Antibody Fv variants against methylmalonyl-CoA epimerase

Target, methylmalonyl-CoA epimerase: MIKRINHVAIAVSNLDDAASTWEALLGLQMSGREHVASNKVEVGFIPVGESRIELVQPAAPDSPVAKFIEKRGPGIQHLCFEVDDIEAELARLKAAGVRLINEQPVAGAHGYRIAFVHPASTGGVLVELSQPPDPR

Starting antibody Fv: VH: EVQLVQSGAEVKKPGESLKISCKGSGYTSTEPLIGWVRQMPGKGLEWMGIILIADGATRYSPSFQGQVTISADKSITTAYLQWSSLKASDTAMYYCARIILSGRDASLHWGQGTLVTVSS VL: DIVMTQTPLSSPVTLGQPASISCRSSQSLLRIDGKNRLYWLQQRPGQPPRLLIYEASKRYSGVPDRFSGSGAGTDFTLKISRVEAEDVGVYYCMQIIQQPYTFGGGTKVEIK

The site is a helical stretch of the target from D16 to L26, together with nearby Q29, M30, S31 and P47. The helix presents acidic D16, D17 and E23 around a small S20. Binder residues are marked VH or VL and numbered sequentially along each chain; unmarked residues belong to the target. All structures and outcomes here are computed predictions, with no experiment behind them. Each step mutates the current lead, initially the starting Fv.

1. How does VL Y101M change affinity for the target? It is predicted to lower it sharply. The tyrosine in CDR-L3 only grazes A24, yet with methionine the complex cannot be placed reliably. So light a contact does not explain the loss, though the ring may help support the antibody's own loops.

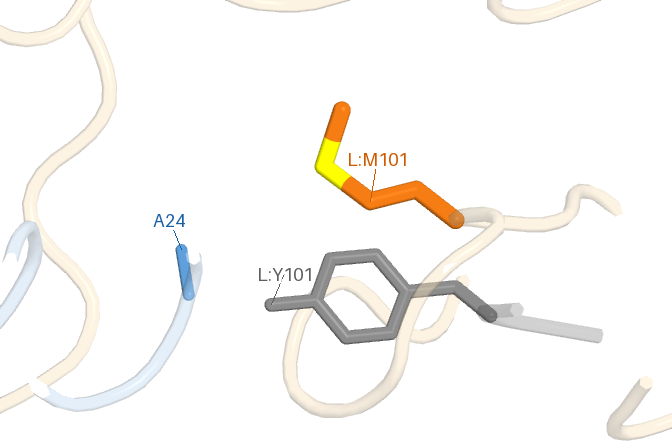
VL Y101M beside target A24, with the old side chain in gray, the new one in orange and the target in blue. Only one of the repeated predictions is pictured each time, with dashes for its possible hydrogen bonds; the discussion ignores those that don't recur across predictions.

2. Would you rate VH R59Y as positive, negative or null for affinity? Null, by prediction, so the current lead stays. Arginine in CDR-H2 rests against L25 and hydrogen-bonds to its backbone, whereas tyrosine just brushes that residue. This suggests that the hydrogen bond adds little.

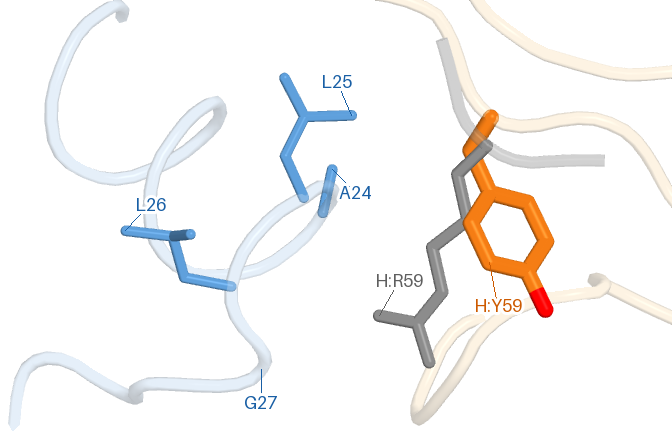
VH R59Y with target A24, L25, L26 and G27.

3. Relative to the current lead, would VH L101F be expected to raise or lower binding? Lower it, most likely by a wide margin. This CDR-H3 leucine lies against S20, E23 and A24, and its backbone hydrogen-bonds to S20. Phenylalanine yields no dependable binding geometry. Its larger, rigid ring may not fit so close to the helix.

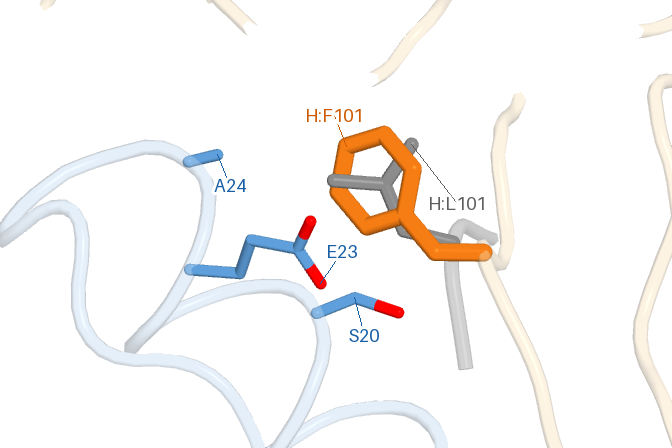
VH L101F with target S20, E23 and A24.

4. What does VL R31S do to affinity? It is expected to leave it about the same, and is not kept. The CDR-L1 arginine forms a salt bridge with E23, contacts Q29 and hydrogen-bonds to the M30 backbone. Serine hydrogen-bonds to Q29 instead. Elsewhere, VL Q99 gains a hydrogen bond to the A24 backbone, while those from VH R59, VH S102 and VL I32 disappear. The new contacts may offset the losses, or the lost ones may matter little.

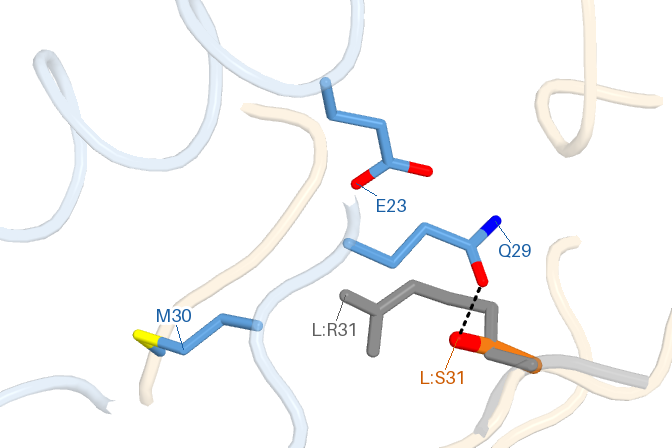
VL R31S with target E23, Q29 and M30.

5. Is VL D33I positive, negative or null for affinity? Strongly negative, as modelled. The CDR-L1 aspartate sits against target S31, and the isoleucine variant has no convincing bound arrangement. A branched hydrophobic group may suit this loop poorly compared with a short polar one, although the contact alone does not establish why.

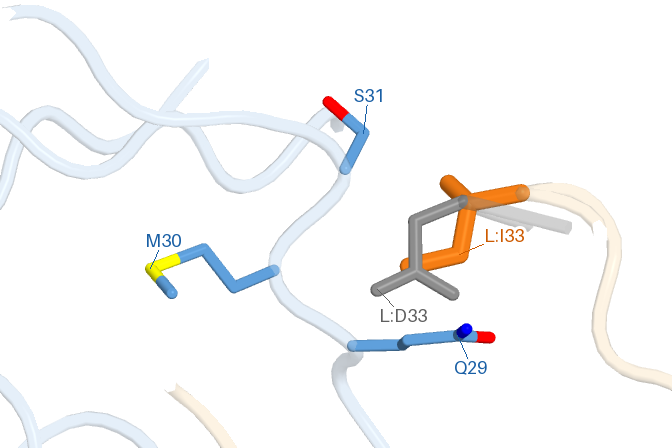
VL D33I with target Q29, M30 and S31.

6. Would VL R37K be expected to strengthen or weaken binding? Weaken it greatly, most likely. This CDR-L1 arginine forms a salt bridge with E23. Lysine keeps the charge, but the complex becomes uncertain. Arginine's reach and its flat guanidinium group, well shaped for pairing with a carboxylate, may both be needed.

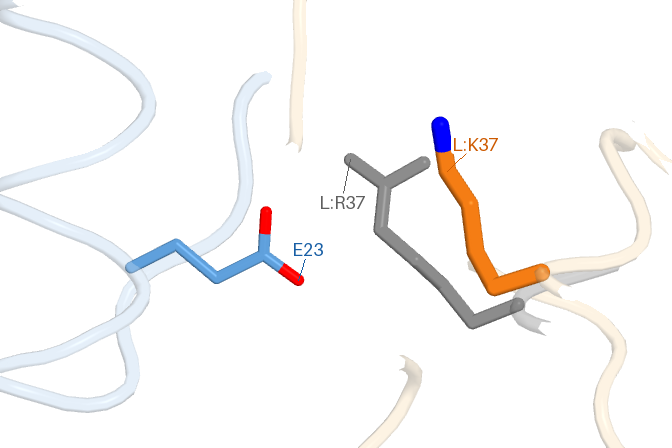
VL R37K with target E23.

7. How does VH R98K affect affinity? The prediction is a decrease. At the base of CDR-H3, both arginine and lysine form a salt bridge with D17, so the contacts do not account for the difference. Keeping a salt bridge does not guarantee an equivalent design.

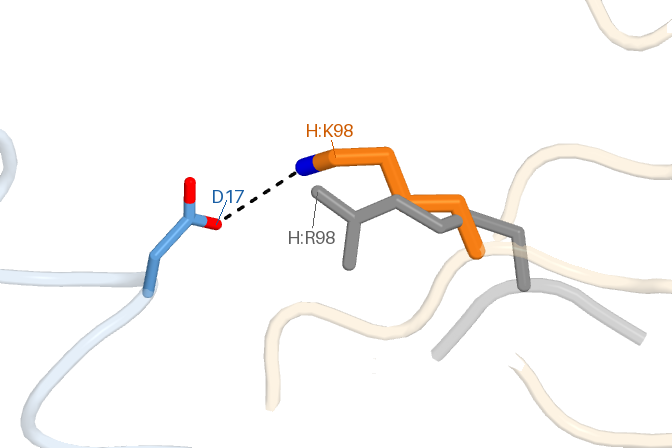
VH R98K with target D17.

8. Would you call VH S102R positive, negative or null for affinity? Negative, by prediction. Serine in CDR-H3 touches D16 and hydrogen-bonds through its backbone to S20. With arginine, no reliable complex emerges. Nearby target acids are apparently not enough to make a long, positively charged side chain suitable here.

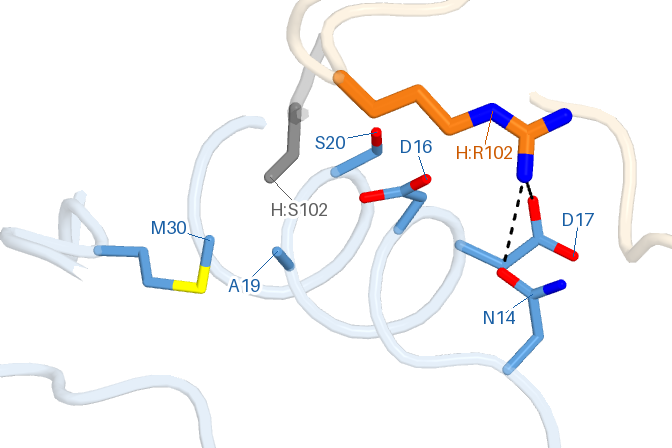
VH S102R with target N14, D16, D17, A19, S20 and M30.

9. Compared with the current lead, should VH E31R raise or lower predicted binding? Lower it, most likely. The CDR-H1 glutamate makes only glancing contact with D17. Reversing its charge could in principle turn repulsion into attraction, yet the variant cannot be positioned with confidence. The contacts leave this unexplained.

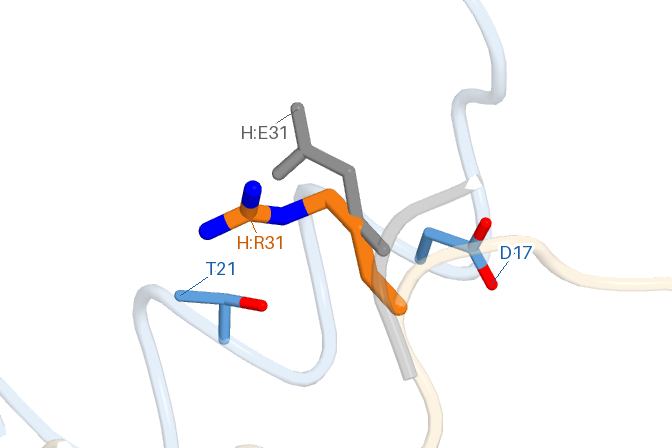
VH E31R with target D17 and T21.

10. How does VL I96K change affinity? A large drop is predicted. This CDR-L3 isoleucine scarcely reaches E23, and lysine gives no trustworthy bound structure despite its complementary charge. The isoleucine may serve mainly in the antibody's internal packing, where a charge would be costly.

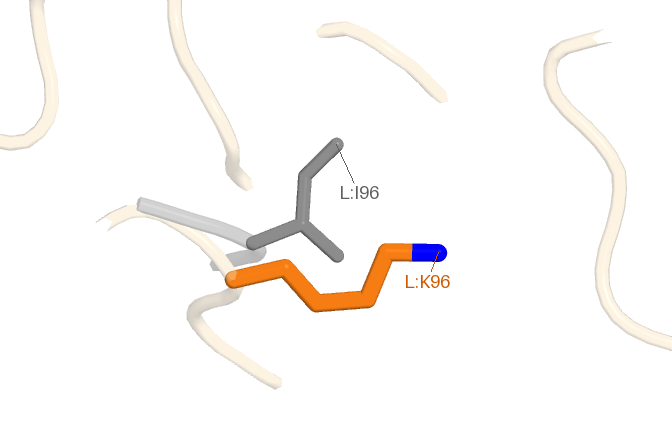
Close-up of VL I96K.

11. Does VH I100L rate as positive, negative or null for affinity? Positive, as computed, and this variant becomes the current lead. Both isomers lightly brush D16, D17 and S20 from CDR-H3, so the contacts offer no clear cause. Moving the branch point away from the backbone may let the loop settle more comfortably.

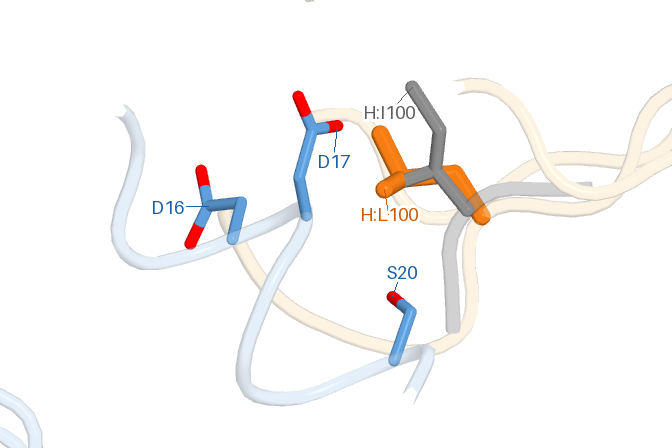
VH I100L with target D16, D17 and S20.

12. Would VL I32S be expected to raise or lower binding relative to the current lead? Lower it, probably by a lot. The CDR-L1 isoleucine nestles against target Q29, S31 and P47, with a backbone hydrogen bond to Q29. Serine leaves the binding arrangement unresolved. Because it could make the same backbone bond, the loss of hydrophobic bulk is the likelier cause.

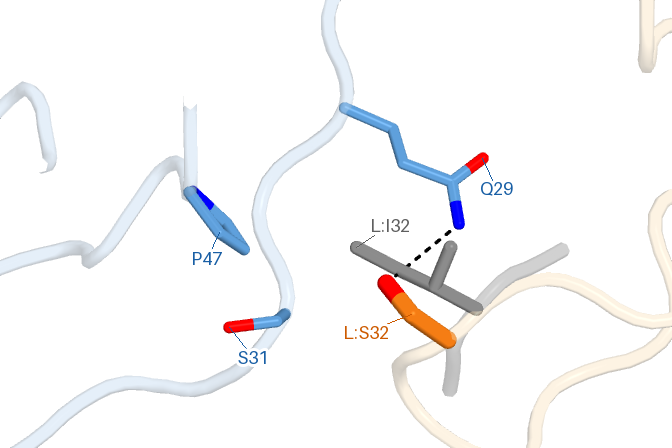
VL I32S with target Q29, S31 and P47.

13. What does VH S102Y do to affinity? It is predicted to raise it, and joins VH I100L in the current lead. Serine at this stage offers only its backbone hydrogen bond to S20. Tyrosine keeps that bond, lies against D16, A19, S20, E23 and M30, and hydrogen-bonds to E23 and the M30 backbone. VL R31 loses its E23 salt bridge and M30 hydrogen bond. A broad ring with a polar tip appears to more than repay those losses.

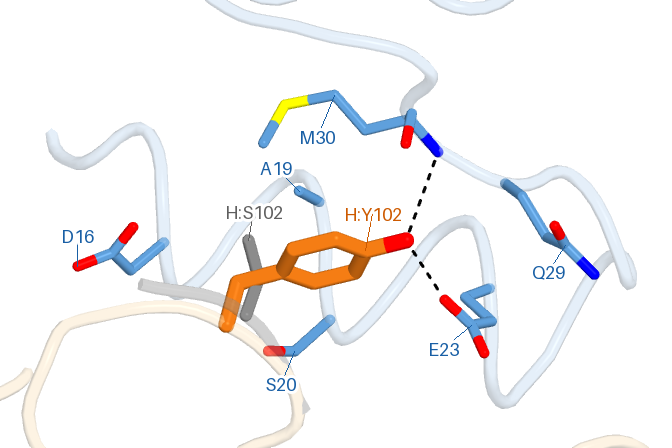
VH S102Y with target D16, A19, S20, E23, Q29 and M30.

14. Is VH S107G positive, negative or null for affinity? Positive, by prediction, and the mutation is carried forward. Neither residue at this CDR-H3 position contacts the target steadily, and VH L101 loses its packing against A24. The contacts do not explain the gain; glycine may permit a more favorable loop conformation.

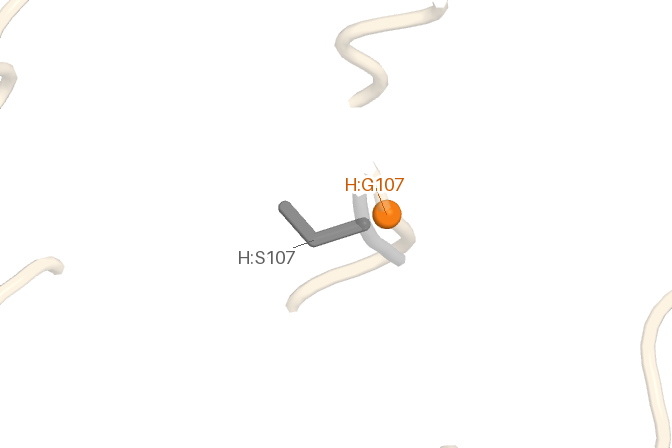
Close-up of VH S107G.

15. Against the current lead, would VH Y102R be expected to raise or lower binding? Lower it steeply, most likely, so tyrosine stays. Arginine retains the backbone bond to S20 and contact with D16, A19 and M30. It loses the packing against S20 and E23 and the hydrogen bonds to E23 and M30. VH L100 also loses its packing against D16, while VH L33 gains contact with L25. Together with step 8, this suggests that a flexible cation suits the position poorly.

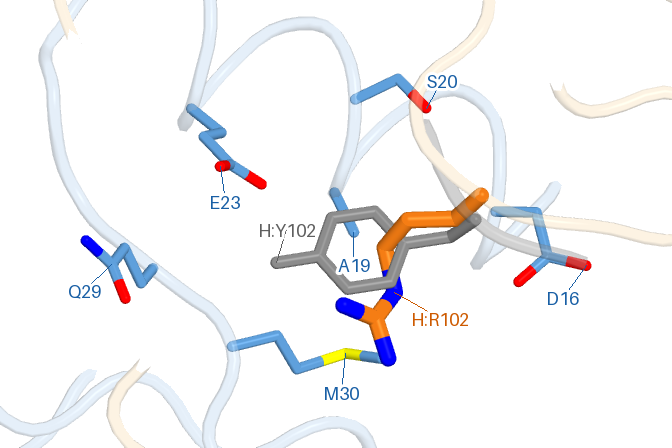
VH Y102R with target D16, A19, S20, E23, Q29 and M30.

The best design combines VH I100L, S102Y and S107G. Its predicted binding is far better than that of the start, with moderate confidence in the modelled interface.

Its sequence: VH: EVQLVQSGAEVKKPGESLKISCKGSGYTSTEPLIGWVRQMPGKGLEWMGIILIADGATRYSPSFQGQVTISADKSITTAYLQWSSLKASDTAMYYCARILLYGRDAGLHWGQGTLVTVSS VL: DIVMTQTPLSSPVTLGQPASISCRSSQSLLRIDGKNRLYWLQQRPGQPPRLLIYEASKRYSGVPDRFSGSGAGTDFTLKISRVEAEDVGVYYCMQIIQQPYTFGGGTKVEIK

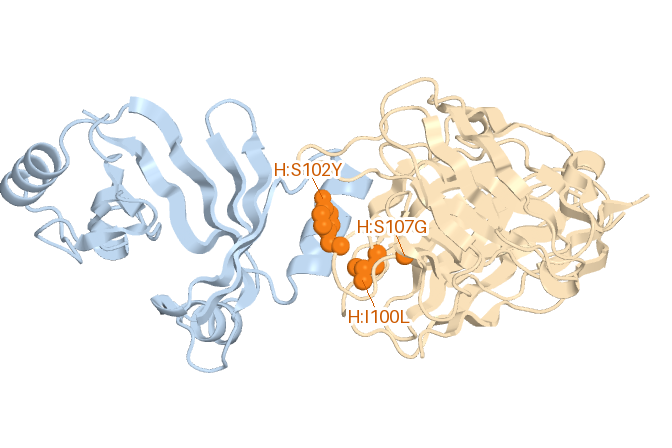
The final complex, with the target in pale blue, the binder in pale orange and side chains that differ from the start as orange spheres.

The predictions favor a binder that fits CDR-H3 closely to the helix around S20. That means leucine at VH 100 beside D16, leucine at VH 101 against S20 and E23, and tyrosine at VH 102 spanning the helix and M30. Glycine is preferred at VH 107, outside the contact surface. In CDR-L1, they favor hydrophobic isoleucine at VL 32 against target Q29, S31 and P47, and arginine at VL 37 paired with E23. There is more latitude at VH 59 and VL 31, which accept tyrosine and serine respectively.

The predictions argue against adding positive charge at VH 31, VH 102 or VL 96, acidic though the site is, and against replacing arginine with lysine at VL 37 or VH 98. They also disfavor phenylalanine at VH 101, serine at VL 32, isoleucine at VL 33 and methionine at VL 101, where even a residue with little target contact appears worth keeping.